Engineer: The target is a transcriptional regulator from Pseudomonadota, possibly just one domain of it. Its sequence is: MKHYWDSLTQQERSHLAKRVGSSAGYLRLVFTGHKKAGFTLAQKLEEETAGAVTRSELRPDIYPGADSIRPAS

The starting binder is a nanobody: QLQLVESGGGLVQPGGSLRLSCEASGFTDGISAMYWYRQAPGKQRELVAFITSRNVPVYADSVKGRFTISRDNAKNTVYLQMNSLRPEDTAIYYCVTLVLYEDDTEIYWGKGTPVTVSS

The two are predicted to dock like this:
Amino acid sequence: MKHYWDSLTQQERSHLAKRVGSSAGYLRLVFTGHKKAGFTLAQKLEEETAGAVTRSELRPDIYPGADSIRPAS
Amino acid sequence: QLQLVESGGGLVQPGGSLRLSCEASGFTDGISAMYWYRQAPGKQRELVAFITSRNVPVYADSVKGRFTISRDNAKNTVYLQMNSLRPEDTAIYYCVTLVLYEDDTEIYWGKGTPVTVSS
């Protein structure tokens, strides 16, 4: 997650924050492991990044790995 | 206007190599990350690799060390070099691009290129 965040430009970070209803400062804390994304934020981050960051990565305490439990899709 | 055209798929023996290409035509602005997804018969679509606008690659664990993603921003083209191919790599491979607009994000998918790894 940190590696992904560090690879973004400032414009990309600001765009992502706006799209998910957060701030670049808060997202930095989420991607560096200092804050946990809430359920809604984790889902929005997965959708907005086209799966570059997943709910399972953001909340492994809630979501098992990709092959363990998946919604029917 | 915007089109993603994959090429380079085919039939190859285990241990072989293929290079996939995907050209994003019809625009020059707003492309952020570019991705390769794959879907095997009877399985869900899975992310294989992506590369950020700053040319930083990220790989699924199942392909690390065997696949290399790269991009040529001047051509709006992303590549996937696939080495040491295994039968489990058999899938349709999709090119995906993320395009950022002022108040929106759009995700575009290519039609896919089939890859078969079989003896």

Where does it sit on the target?

Analyst: On a mostly helical surface that includes the target's His3, Tyr4, Ser7, Glu12, His15, Arg19 and Glu48, along with Ala50 and Ala52 in a loop. Numbering is sequential along each chain, with no antibody scheme. Every structure and outcome here is computed, and none is measured.

Engineer: Call the best design so far the template, and compare each mutant with it. Could glycine in place of the binder's Ala33 weaken the interaction?

Analyst: Yes, it is predicted to weaken it greatly. Ala33, in CDR1, has no steady contact with the target, yet the glycine mutant cannot be placed reliably. Contacts don't explain this, though glycine may make the loop too flexible. Alanine stays.

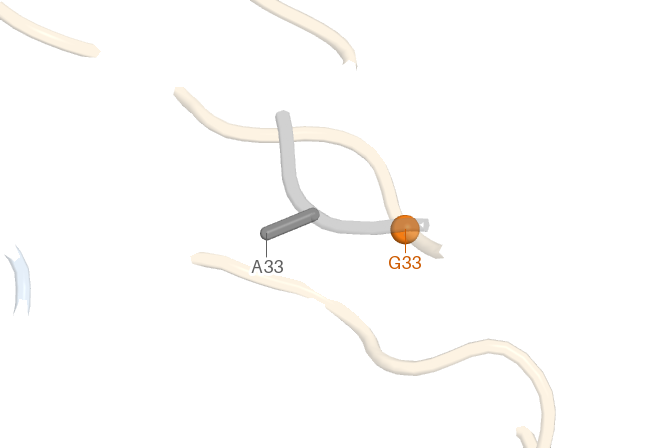
Glycine in place of Ala33, with the old side chain gray and the new residue orange; target residues, blue in close-ups, are too distant to appear here. Dashes in these pictures mark polar contacts in a single prediction; only those that persist from model to model count as bonds in the text.

Engineer: How does isoleucine in place of Val56 look for binding?

Analyst: Poor; predicted binding deteriorates. Both side chains lie against the target's His3 and Ser7 from CDR2, so the extra carbon finds no new partner. It may crowd a spot that valine already fills, although the contacts show no cause. The template keeps valine.

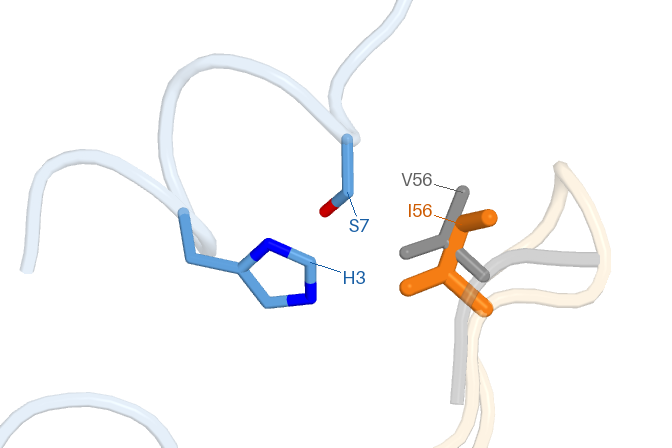
Isoleucine in place of Val56, beside the target's His3 and Ser7.

Engineer: Is the effect of phenylalanine in place of Tyr101 on affinity positive, negative or null?

Analyst: Null, as modelled. This CDR3 residue hydrogen-bonds to the target's His15 through its own backbone, which phenylalanine does too. The tyrosine hydroxyl appears dispensable, and the template is unchanged.

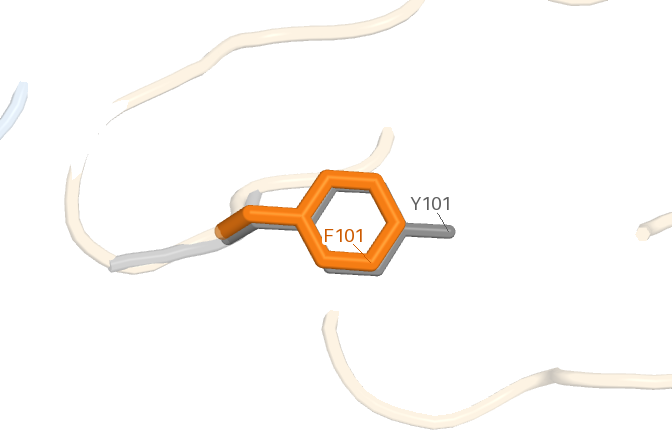
Phenylalanine in place of Tyr101, with no target residue near enough to draw.

Engineer: Is the version with arginine in place of Tyr101 a better binder than the template?

Analyst: Yes, it is predicted to be the better binder. The backbone bond to the target's His15 persists, and the binder's Leu98 now rests against the target's Thr49 and Ala50. Arginine forms no salt bridge with the target, so the benefit may be indirect, perhaps through how CDR3 settles with a flexible, charged side chain replacing a ring. This mutant becomes the template.

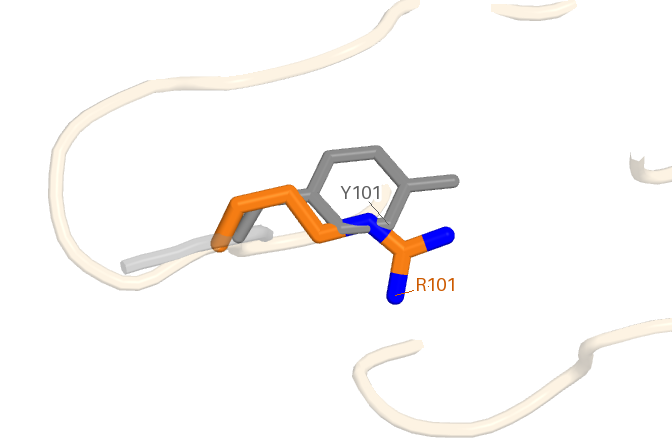
Arginine in place of Tyr101, with no target residue close enough to show.

Engineer: Is the mutant with tryptophan in place of Thr105 a stronger binder?

Analyst: No, it is expected to be far weaker. Thr105, in CDR3, hydrogen-bonds to the target's His15 and Glu48 and nestles against that glutamate. With tryptophan, no dependable bound arrangement emerges. The large ring probably cannot fit this polar niche, so threonine stays.

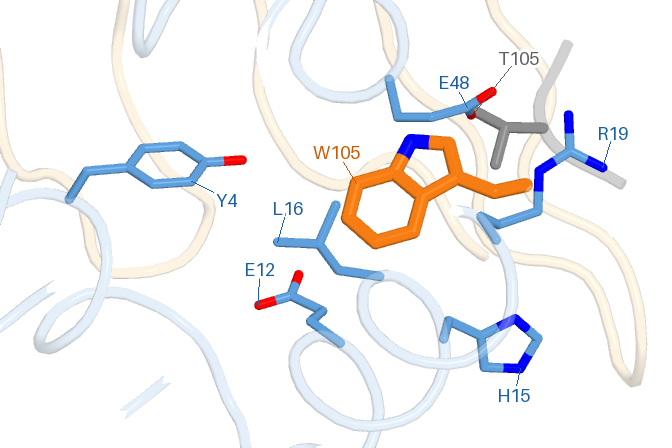
Tryptophan in place of Thr105, among target residues including Glu12, His15, Arg19 and Glu48.

Engineer: Say whether phenylalanine in place of Leu100 hurts or helps binding.

Analyst: It hurts, by prediction. Either residue at this CDR3 position presses against the target's Glu12 and His15, but with phenylalanine the binder's Leu98 loses touch with the target's Ala50. The rigid ring may shift the loop, though that lost contact need not be the cause. Leucine is retained.

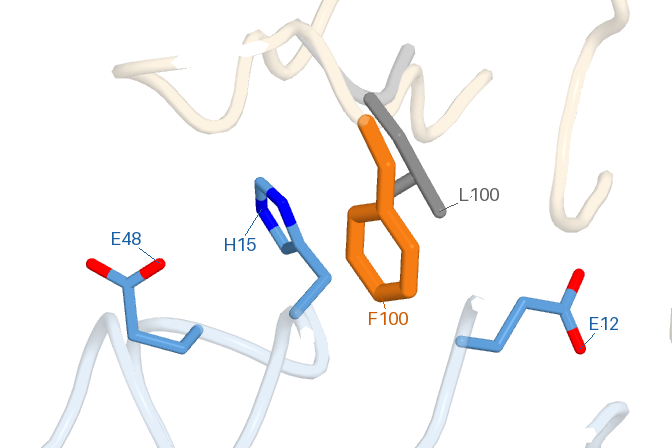
Phenylalanine in place of Leu100, with the target's Glu12, His15 and Glu48.

Engineer: Could asparagine in place of Ala33 weaken the interaction?

Analyst: Unlikely; it is predicted to strengthen it. Where alanine has no lasting partner, asparagine hydrogen-bonds to the target's Tyr4, and the binder's Thr52 also comes to lie against that tyrosine. A short polar side chain seems suited to reaching it. The binder's Leu98 again leaves the target's Ala50, so that contact looks expendable. Asn33 joins Arg101 in the template.

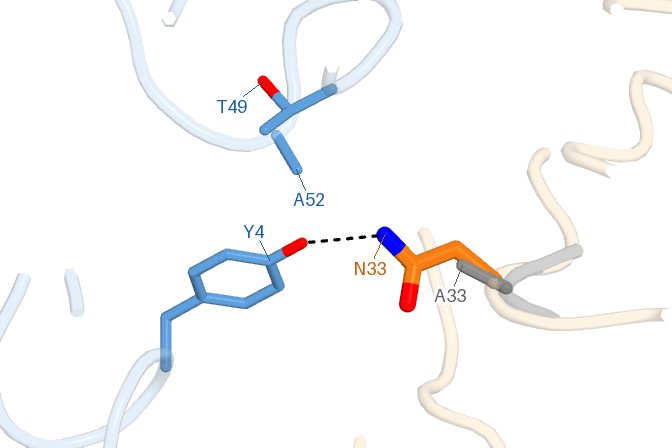
Asparagine in place of Ala33, with the target's Tyr4, Thr49 and Ala52.

Engineer: How does phenylalanine in place of Val58 look for binding?

Analyst: Promising: computed binding improves. Valine at this CDR2 position makes no consistent contact, whereas phenylalanine reaches the target's His3 and Tyr4. Its ring plausibly covers aromatic surface that valine is too short to touch. Phe58 is carried forward.

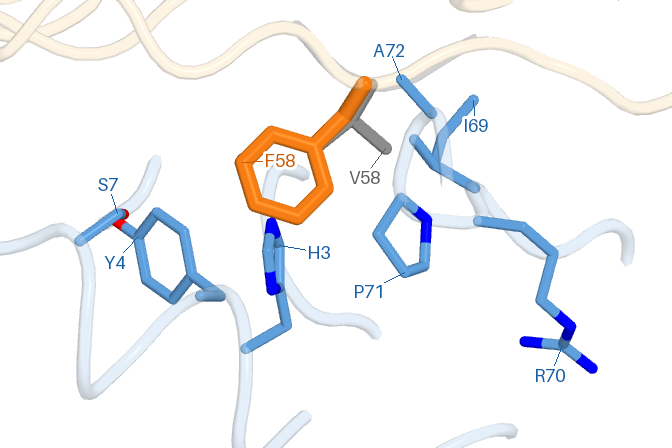
Phenylalanine in place of Val58, with the target's His3, Tyr4, Ser7 and Ile69 through Ala72.

Engineer: Is the effect of leucine in place of Arg54 positive, negative or null?

Analyst: Negative for predicted affinity. Arg54, in CDR2, hydrogen-bonds to the backbone of the target's Asp6 and touches Thr9, while sitting near the like-charged Arg13. Leucine lies against the target's Ser7 and Thr9 but cannot make that bond.

CDR3 changes too. The binder's Arg101 and Asp104 lose their backbone bonds to the target's His15, and Asp104 loses its salt bridge to Arg19, while the binder's Leu100 gains a backbone bond to His15 and contact with the target's Leu16. The binder's Asp61 also nears the target's Asp67, a like charge. The cost may come from this wider rearrangement. Arginine stays.

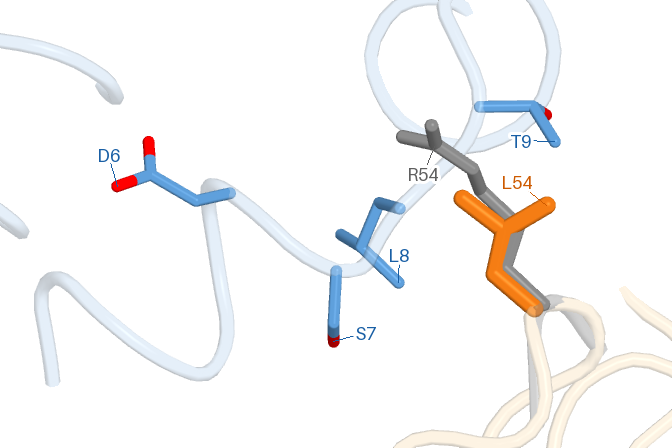
Leucine in place of Arg54, beside the target's Asp6, Ser7, Leu8 and Thr9.

Engineer: Does tyrosine in place of Asp104 give a better binder than the template?

Analyst: No, they are predicted to be on par. Asp104, in CDR3, has a backbone bond to the target's His15 and a salt bridge with Arg19, whereas tyrosine only grazes those residues. The charge pair seems to matter less than its appearance suggests. The change is not kept.

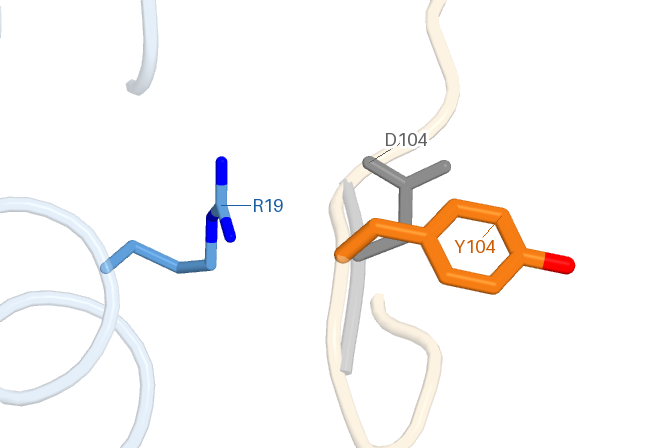
Tyrosine in place of Asp104, near the target's Arg19.

Engineer: Is the mutant with glutamine in place of Tyr59 a stronger binder?

Analyst: No, it is expected to bind about as well. Tyr59, in CDR2, just brushes the target's Ala72. Glutamine sits more fully against it and forms a backbone-to-backbone hydrogen bond with the target's Arg70, and the binder's Pro57 also meets Ala72. These contacts are near the end of the target chain, which may be too mobile to reward them. Tyrosine remains.

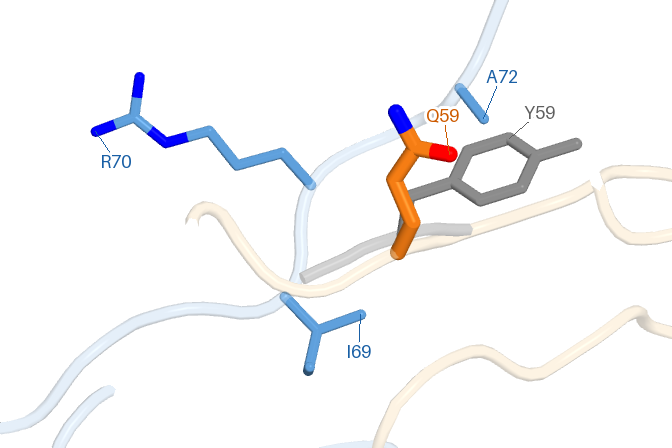
Glutamine in place of Tyr59, with the target's Ile69, Arg70 and Ala72.

Engineer: Say whether glutamate in place of Arg54 hurts or helps binding.

Analyst: Neither, according to the predictions. Glutamate keeps contact with the target's Thr9, loses the bond to the Asp6 backbone, and removes the like-charge pairing with Arg13. Loss and relief may cancel. Leucine also drops that bond and that repulsion yet fares worse, so a polar side chain or an undisturbed CDR3 may be what counts. The template keeps arginine.

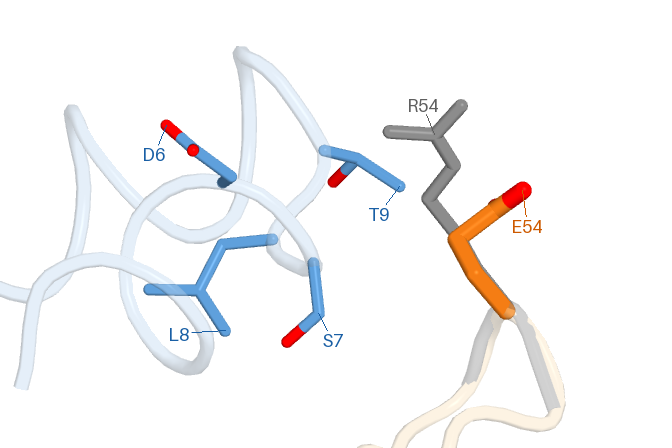
Glutamate in place of Arg54, beside the target's Asp6 through Thr9.

Engineer: Could serine in place of Asp104 weaken the interaction?

Analyst: Unlikely; modelled binding stays similar. Serine preserves the backbone bond to the target's His15 and gives up the salt bridge with Arg19. Salt bridges can be worth little when water competes for the charges, which may apply here. Aspartate stays.

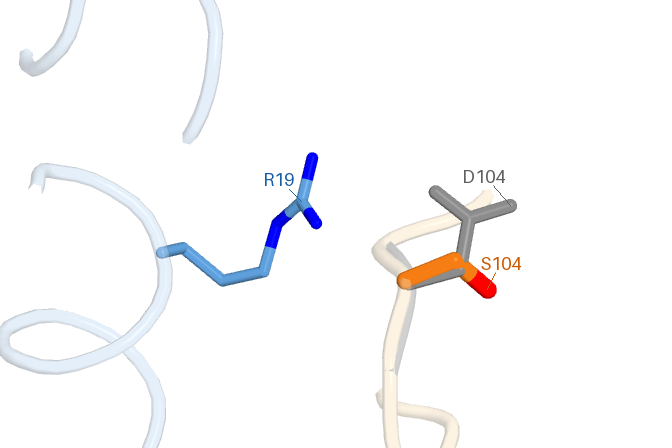
Serine in place of Asp104, near the target's Arg19.

Engineer: How does serine in place of Thr105 look for binding?

Analyst: Unremarkable, with predicted binding about the same. Serine still hydrogen-bonds to the target's Glu48, but loses the snug fit against it and the bond to His15. Set beside the tryptophan result, this suggests a small hydroxyl side chain is enough. The template is unchanged.

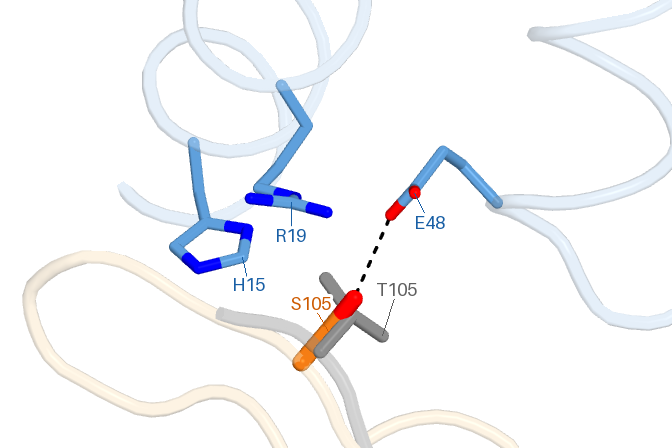
Serine in place of Thr105, with the target's His15, Arg19 and Glu48.

Engineer: Is the effect of glutamine in place of Thr52 on affinity positive, negative or null?

Analyst: Strongly negative, as computed. Thr52, in CDR2, fits against the target's Tyr4 and Ser7, and with glutamine the binder has no trustworthy placement. The longer side chain probably lacks room so close to the target's helix. Threonine is kept.

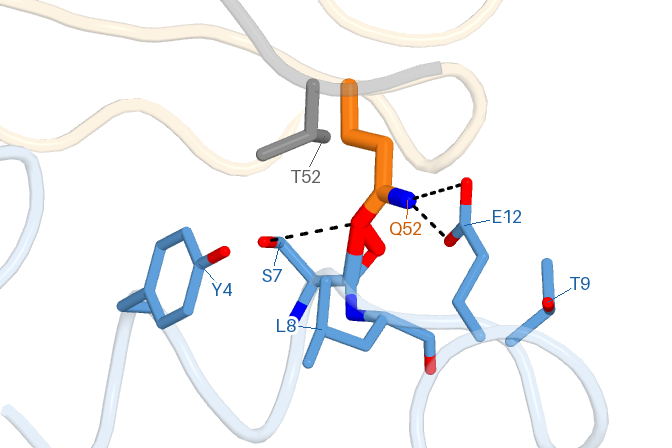
Glutamine in place of Thr52, among the target's Tyr4, Ser7, Leu8, Thr9 and Glu12.

Engineer: Is the version with asparagine in place of Asp104 a better binder than the template?

Analyst: No, the predictions put them level. The neutral amide loses the salt bridge to the target's Arg19, while the backbone bond to His15 survives. As with tyrosine and serine, the negative charge appears optional. The change is not adopted.

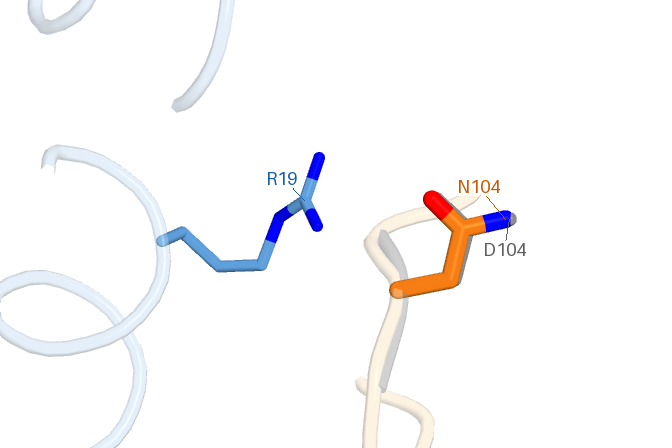
Asparagine in place of Asp104, near the target's Arg19.

Engineer: Which design is best overall?

Analyst: The one with asparagine in place of Ala33, phenylalanine in place of Val58 and arginine in place of Tyr101. It is predicted to bind far better than the start, with a confidently modelled interface. Its sequence is: QLQLVESGGGLVQPGGSLRLSCEASGFTDGISNMYWYRQAPGKQRELVAFITSRNVPFYADSVKGRFTISRDNAKNTVYLQMNSLRPEDTAIYYCVTLVLREDDTEIYWGKGTPVTVSS

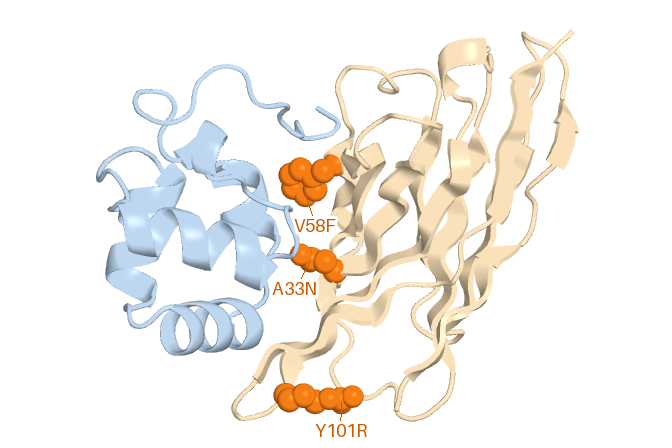
The whole final complex, with the target pale blue, the binder pale orange, and its Asn33, Phe58 and Arg101 side chains as orange spheres.

Engineer: What does this target want from a binder?

Analyst: The predictions favor surrounding the target's His3, Tyr4 and Ser7 with well-sized side chains: a hydrogen-bonding asparagine at binder position 33, an aromatic ring at 58, and compact residues such as Thr52 and Val56. In CDR3, they favor leucine over phenylalanine at 100, arginine over the aromatics at 101, and a small hydroxyl residue at 105 facing the target's Glu48.

The binder's Ser32 and Ser53 also hydrogen-bond to the target's Glu12, its Tyr35 and Tyr37 to the target backbone at Thr49 and Ala50, and its Phe50 lies against the target's Tyr4 and Ala52, though no mutant tests these.

Binder position 104 tolerates varied side chains, 59 accepts glutamine and 54 accepts either charge, all without predicted gain. The predictions argue against leucine at 54 and extra bulk at 56 or 100, and most strongly against glycine at 33, glutamine at 52 and tryptophan at 105.